Q: The target is the BH2960 protein from Halalkalibacterium halodurans: MSQHFAMERQALRQLRKLRVEKRPESVLQSLYAQAILEYAIFAYRKKEIDEAIDQALEKRDQDAFMSLTNKRQVFIDEYKNGKIVEEQGHKLQLLFF

The starting binder is a nanobody: QVKLEESGGGLVQAGGSLRLSCAASERTFGRAVVAWFRQAPGAEREFVAVINWSYGVTYYADSVKGRFTISRDNAKVTVYLQMNNLKREDTAVYFCAVSRSGRISISDERYEYWGQGTQVTVSS

Structure prediction before any mutation:
């Protein structure tokens, strides 16, 4: 149950549609597991970057701040179009923003 | 290309514990996803646990959640499976598997590299 709270509403709608289309339960479970893990990776990476930026501001480290804000933009660009997870030809689109 | 060595299997009484290890013979797992699967006699191979090497994010099969813990040691390039409160239904050959694509899956088809397996036998 705790792993469900990381699931985005849009991804859950896609899974419900696949269940209505009677896709195998193993496929649905695999897509769900992939989504949970991808959202957890996103959350971990976002937290690390945001905390590093906060620390640079607290220390008034301008070089670190500029470097980290560039890294944050690269991270945003990596996720802005979402990710596709797949199992046996069935796809689930994950959105992060 | 990735060579995997499992260890730590054996015979243990129900309620007991074992720790399995999966070591790469080469320099790093990198961005890989490392999973444990198991296969009991006459059964299909089933997913147990998975870890993303870079970020340490994990996922567990419902049958082992709360009893098994997958972890990593970056320095030794090793993934562990700590198995507590073992039950007879945990008896199986346990396999370490790696996907270098970094795509996390509970499906064994997504894993390119496999160890030879280590036997875990839980007696009553």
């Amino acid at each position: 149950m705790s792993q469900h709270f990381a699931m985005e509403r849009q991804a859950l709608r896609q899974l419900r549609k696949l269940r209505v289309e009677k896709r195998p339960e193993s496929v649905l479970q695999s897509l769900y597991a992939q989504a949970i893990l991808e959202y957890a990776i996103f959350a971990y990476r976002k937290k690390e970057i945001d905390e590093a930026i906060d620390q640079a501001l607290e220390k008034r480290d301008q070089d670190a701040f500029m470097s980290l804000t560039n890294k944050r933009q690269v991270f945003i660009d990596e996720y802005k179009n979402g990710k596709i997870v797949e199992e046996q030809g069935h796809k689930l689109q994950l959105l992060f923003f | 290309q990735v060579k995997l060595e499992e260890s730590g299997g054996g015979l243990v009484q129900a309620g007991g514990s074992l720790r399995l290890s999966c070591a790469a013979s080469e320099r790093t797992f990198g961005r890989a996803v490392v999973a444990w699967f198991r296969q009991a006699p006459g059964a299909e191979r089933e997913f147990v646990a998975v870890i993303n090497w870079s970020y340490g994010v994990t996922y567990y099969a419902d049958s082992v959640k709360g009893r098994f813990t997958i972890s990593r040691d970056n320095a030794k390039v090793t993934v562990y499976l700590q198995m507590n409160n073992l039950k007879r239904e945990d008896t199986a050959v346990y396999f370490c598997a790696v996907s270098r694509s970094g795509r996390i899956s509970i499906s064994d088809e997504r894993y390119e590299y496999w160890g030879q397996g280590t036997q875990v036998t839980v007696s009553s």

Where do they meet?

A: The site is a helical face of the target running from Gln29 to Arg45, with hydrophobic Ala33, Leu37, Ala40 and Ile41 in the middle and acidic Glu86 and Glu87 on a nearby strand. The nanobody's CDR2 loop covers the hydrophobic stretch, while CDR3 reaches the target's Gln29, Ser30, Leu37 and both glutamates. Numbering is sequential along each chain and follows no antibody scheme. Every verdict on binding is a prediction, as structures and outcomes alike are computed rather than measured.

Q: With the starting design as the reference, what does I106S in CDR3 do?

A: It is predicted to diminish binding. The binder's Ile106 rests against the target's Gln29 and Ser30. The serine design has no reliable pose, but so small a side chain probably gives up that packing.

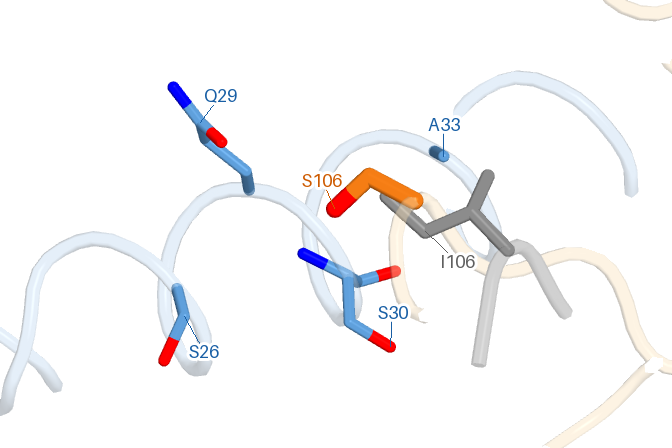
I106S is shown with the old side chain in gray, the new one in orange, and target Ser26, Gln29, Ser30 and Ala33 in blue. The close-ups each come from a single predicted structure, whose polar contacts are dashed; the text follows the consensus of the predictions, so the two can differ.

Q: What about Y59W, in CDR2?

A: This mutation is predicted to be damaging. The binder's Tyr59 touches the target's Gln3, Ala33 and Leu37. Where tryptophan would sit is uncertain, though its larger ring may be hard to accommodate.

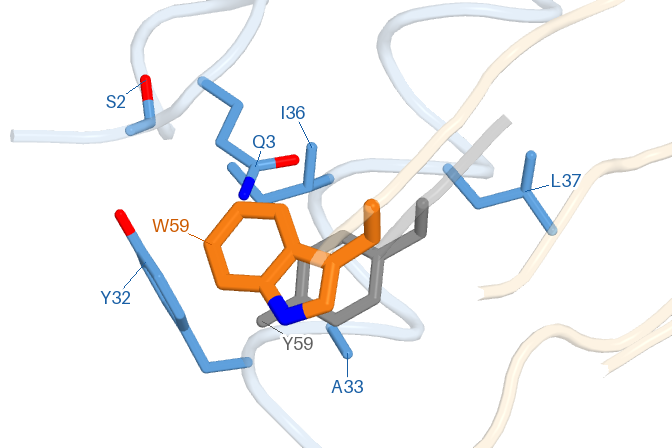
Y59W appears with target residues including Gln3, Ala33, Ile36 and Leu37.

Q: How does S105N in CDR3 fare?

A: Predicted binding falls. The binder's Ser105 donates a hydrogen bond to the target's Glu87. Asparagine is also polar but has a different reach and shape, which may matter, although its contacts cannot be assigned with confidence.

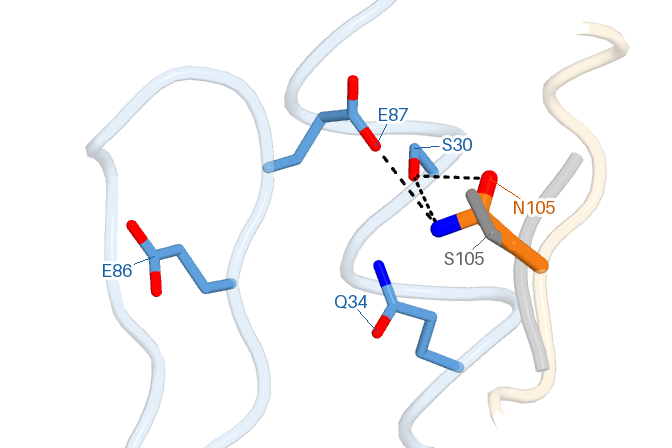
S105N is drawn with target Ser30, Gln34, Glu86 and Glu87.

Q: And Y55Q, in CDR2?

A: It is expected to diminish binding. The binder's Tyr55 lies against the target's Ile41, Tyr44 and Arg45 and hydrogen-bonds to that arginine. No dependable pose emerges for glutamine, which presumably cannot replace the ring's broad surface.

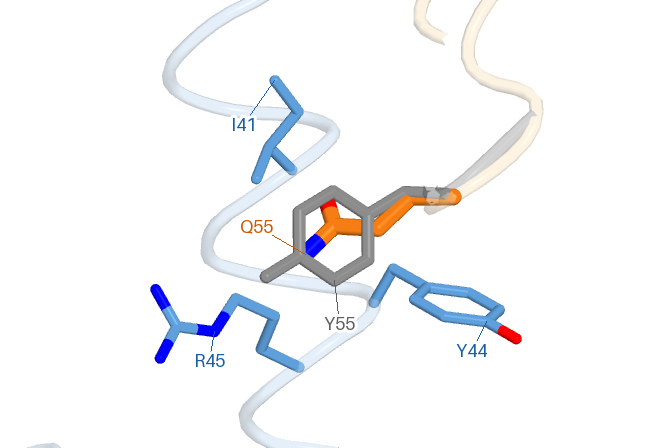
Y55Q is laid onto the reference pose beside target Ile41, Tyr44 and Arg45.

Q: What happens when S105R adds a positive charge to CDR3?

A: The change is predicted to be damaging. Arginine could in principle pair with the target's Glu87, the serine's partner, but the model is too uncertain to show such a bridge. An opposite charge nearby does not guarantee room for a long side chain.

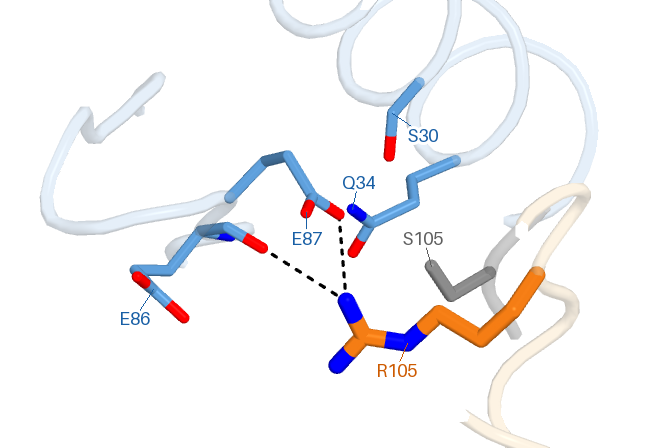
S105R is shown near target Ser30, Gln34, Glu86 and Glu87.

Q: What does I104W do, one position earlier in CDR3?

A: It is predicted to boost binding, and this design becomes the reference. The binder's Ile104 touches only the target's Leu37, whereas tryptophan spreads over Ala33, Gln34 and Leu37 and adds a backbone hydrogen bond with Gln34. Elsewhere, binder Val57 gains target Tyr44, while binder Tyr59 loses target Gln3 and Leu37. Wider coverage of the helix plausibly outweighs those losses.

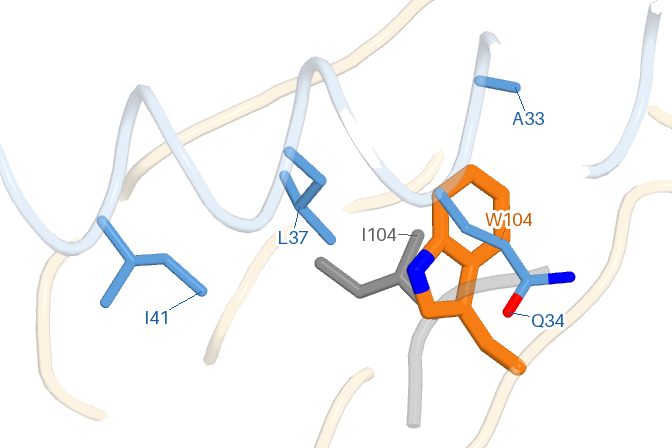
I104W appears with target Ala33, Gln34, Leu37 and Ile41.

Q: With Trp104 in the binder, how does Y59R fare?

A: It is predicted to be severely damaging. In this reference, the binder's Tyr59 sits on the target's Ala33 and Ile36. Arginine cannot be placed reliably, and its charge is probably a poor match for that nonpolar patch.

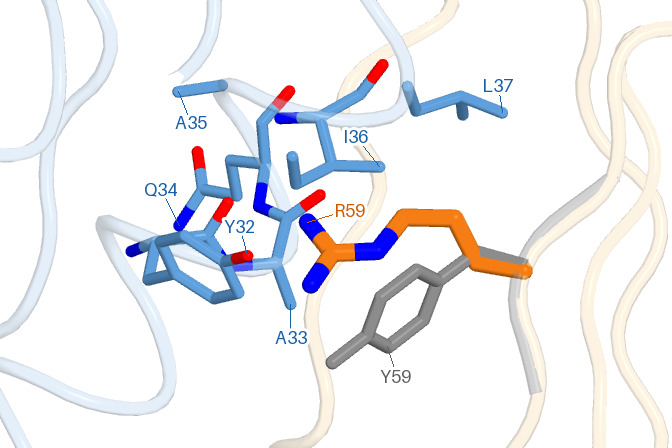
Y59R is overlaid on the reference pose with target residues Tyr32 through Leu37.

Q: What about N52F, in CDR2?

A: Binding is predicted to diminish. The binder's Asn52 contacts the target's Ile41, and phenylalanine reaches both Ile41 and Leu37. The extra hydrophobic contact looks favorable, so the contacts do not explain the result.

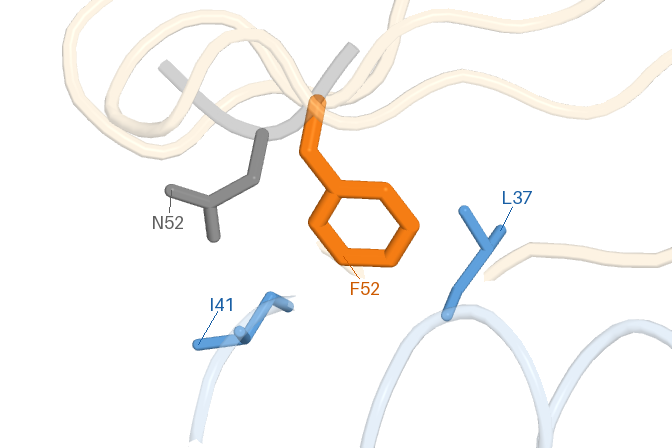
N52F is drawn beside target Leu37 and Ile41.

Q: And I106L, in CDR3?

A: This mutation is predicted to be advantageous, and it joins I104W in the reference. Leucine keeps the isoleucine's contacts with the target's Gln29 and Ser30, extends to Ala33, and gains a backbone hydrogen bond with Ser30. The two side chains are the same size, so the benefit likely comes from shape: leucine branches farther from the backbone and may let the loop settle against the helix.

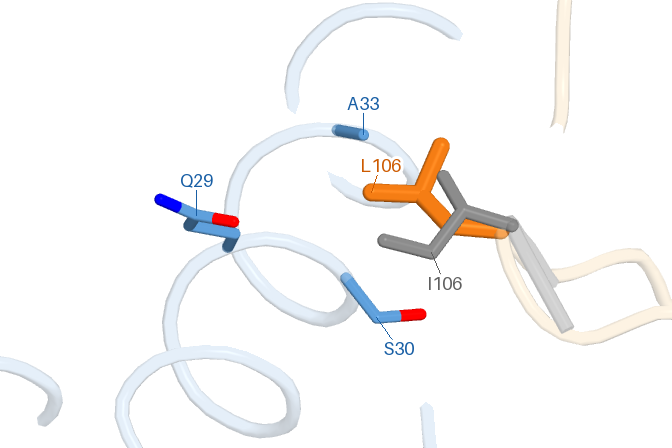
I106L is shown with target Gln29, Ser30 and Ala33.

Q: What does S105T do between those two mutations?

A: It is predicted to diminish binding. The binder's Ser105 now hydrogen-bonds to the target's Ser30 and Glu87, while threonine merely touches Glu87. Binder Trp104 also loses its bond to target Gln34, and binder Arg110 its salt bridge with target Glu86. The added methyl group may push the hydroxyl out of position and disturb the loop.

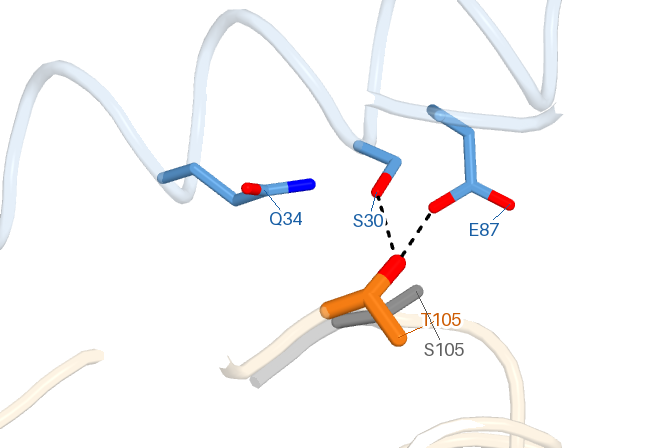
S105T appears beside target Ser30, Gln34 and Glu87.

Q: How does V57F in CDR2 compare with the reference?

A: The prediction is that it is damaging. Phenylalanine meets the same target residues as valine: Leu37, Ala40, Ile41 and Tyr44. Binder Asn52 shifts from target Ile41 to Leu37, and binder Arg31 is no longer close to target Lys83. The bulk seems to rearrange its neighbors without reaching anything new itself.

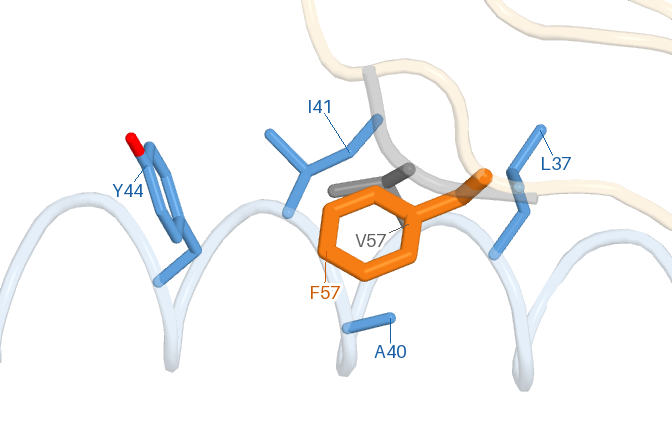
V57F is drawn with target Leu37, Ala40, Ile41 and Tyr44.

Q: What about Y55F, which removes only a hydroxyl?

A: Modelled binding weakens. The ring still lies against the target's Ile41, Tyr44 and Arg45, but the hydrogen bond to Arg45 is gone. Binder Arg31 also parts from the like-charged target Lys83, which should do no harm, so the missing hydroxyl is the likely cause.

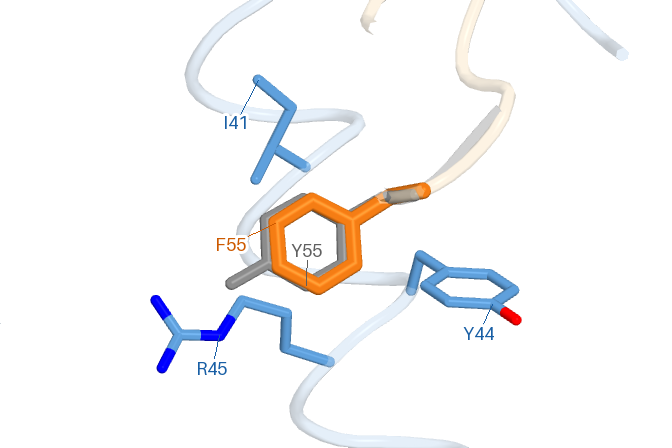
Y55F is shown beside target Ile41, Tyr44 and Arg45.

Q: And R31Y, over in CDR1?

A: It is predicted to be damaging. The binder's Arg31 forms a salt bridge with the target's Glu78, despite lying near its Lys83, and tyrosine makes no lasting contact. The bond from binder Leu106 to target Ser30 and the bridge from binder Arg110 to target Glu86 also disappear. Relieving the repulsion apparently does not repay these losses.

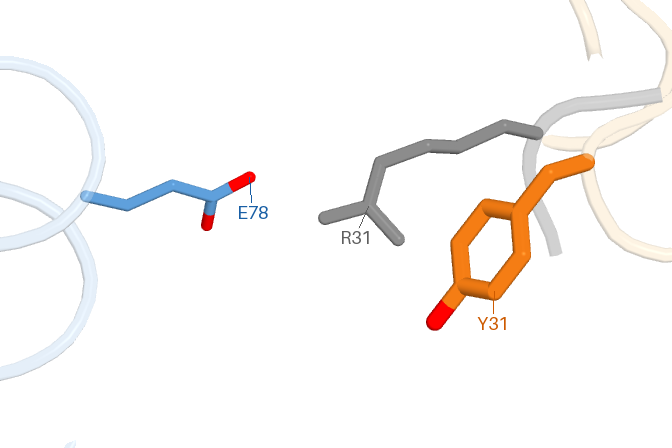
R31Y appears with target Glu78.

Q: What does Y59V do in CDR2?

A: It is predicted to boost binding and is carried into the reference. Valine keeps the tyrosine's contacts with the target's Ala33 and Ile36 and adds Leu37, while binder Arg31 moves clear of target Lys83. Taken with the tryptophan and arginine designs, this suggests that the patch suits a compact, nonpolar side chain.

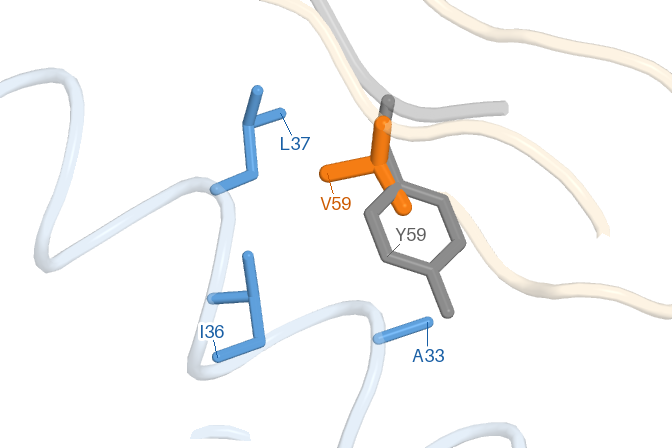
Y59V is drawn with target Ala33, Ile36 and Leu37.

Q: How does the same exchange fare at another position, as Y55V?

A: Binding is predicted to diminish sharply. The valine design yields no trustworthy pose. Being short and lacking a hydroxyl, valine probably forfeits both the tyrosine's spread across the target's Ile41, Tyr44 and Arg45 and its hydrogen bond.

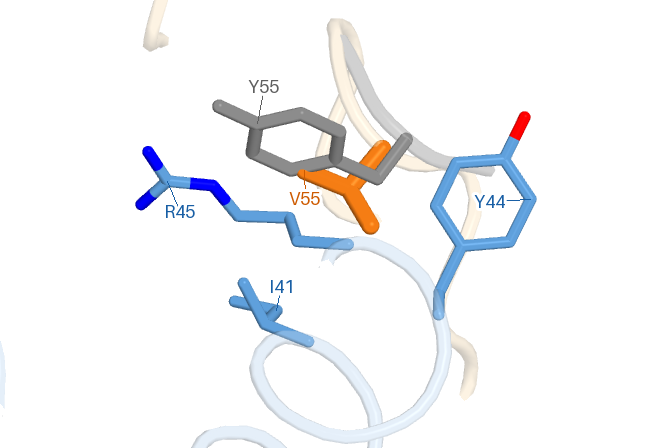
Y55V is laid onto the reference pose with target Ile41, Tyr44 and Arg45.

Q: What does S105T do now that the binder carries Val59?

A: Here it is predicted to be highly damaging. Threonine again trades hydrogen bonds to the target's Ser30 and Glu87 for simple contact with Glu87. In addition, binder Val57 loses target Tyr44, binder Val59 loses target Ile36, and binder Arg110 loses its hydrogen bond to the backbone of target Glu86. The disturbance appears to extend across both loops.

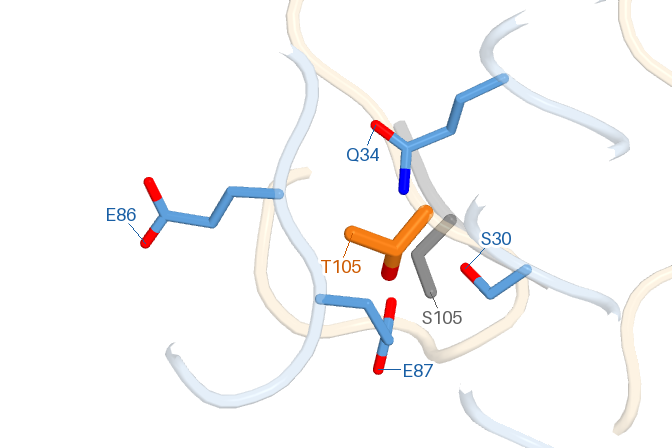
S105T is shown with target Ser30, Gln34, Glu86 and Glu87.

Q: And V50Y, in CDR2?

A: It is predicted to diminish binding greatly. The binder's Val50 only grazes the target's Leu37. Tyrosine's placement is unresolved, but a large ring there may crowd the neighboring residues that meet the helix.

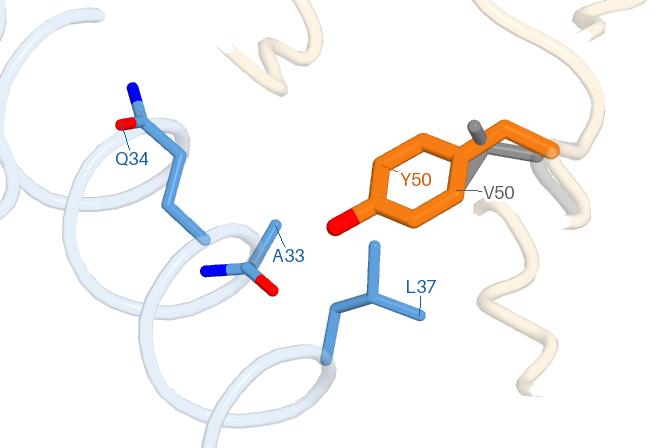
V50Y is overlaid on the reference pose near target Ala33, Gln34 and Leu37.

Q: Which design comes out best overall?

A: The one combining Y59V, I104W and I106L is predicted to bind far better than the start, with moderate confidence in its modelled interface. Its sequence is: QVKLEESGGGLVQAGGSLRLSCAASERTFGRAVVAWFRQAPGAEREFVAVINWSYGVTVYADSVKGRFTISRDNAKVTVYLQMNNLKREDTAVYFCAVSRSGRWSLSDERYEYWGQGTQVTVSS

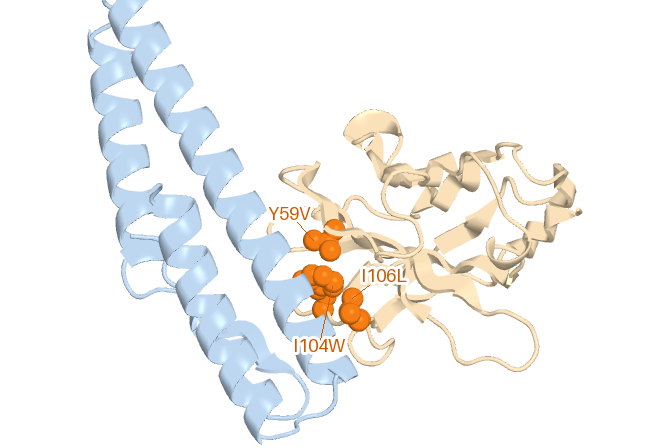
The whole final complex shows the target in pale blue and the binder in pale orange, with the Y59V, I104W and I106L side chains as orange spheres.

Q: What does this target want from a binder?

A: The predictions favor hydrophobic side chains fitted to each part of the helix. In the binder's CDR3, that means a broad Trp104 over target Ala33, Gln34 and Leu37, and Leu106 against target Gln29, Ser30 and Ala33. In CDR2, it means compact valines at 57 and 59 along the target's face from Ala33 to Tyr44, with Asn52 kept beside target Ile41.

They also favor precise polar contacts. Binder Tyr55 needs both its ring and its hydroxyl at target Arg45, binder Ser105 supplies a small hydroxyl to target Ser30 and Glu87, and binder Arg110 pairs with target Glu86.

In the binder, they argue against bulky rings at 50, 52 and 57, tryptophan or arginine at 59, serine at 106, tyrosine in place of Arg31, and enlarging Ser105 by even a methyl group.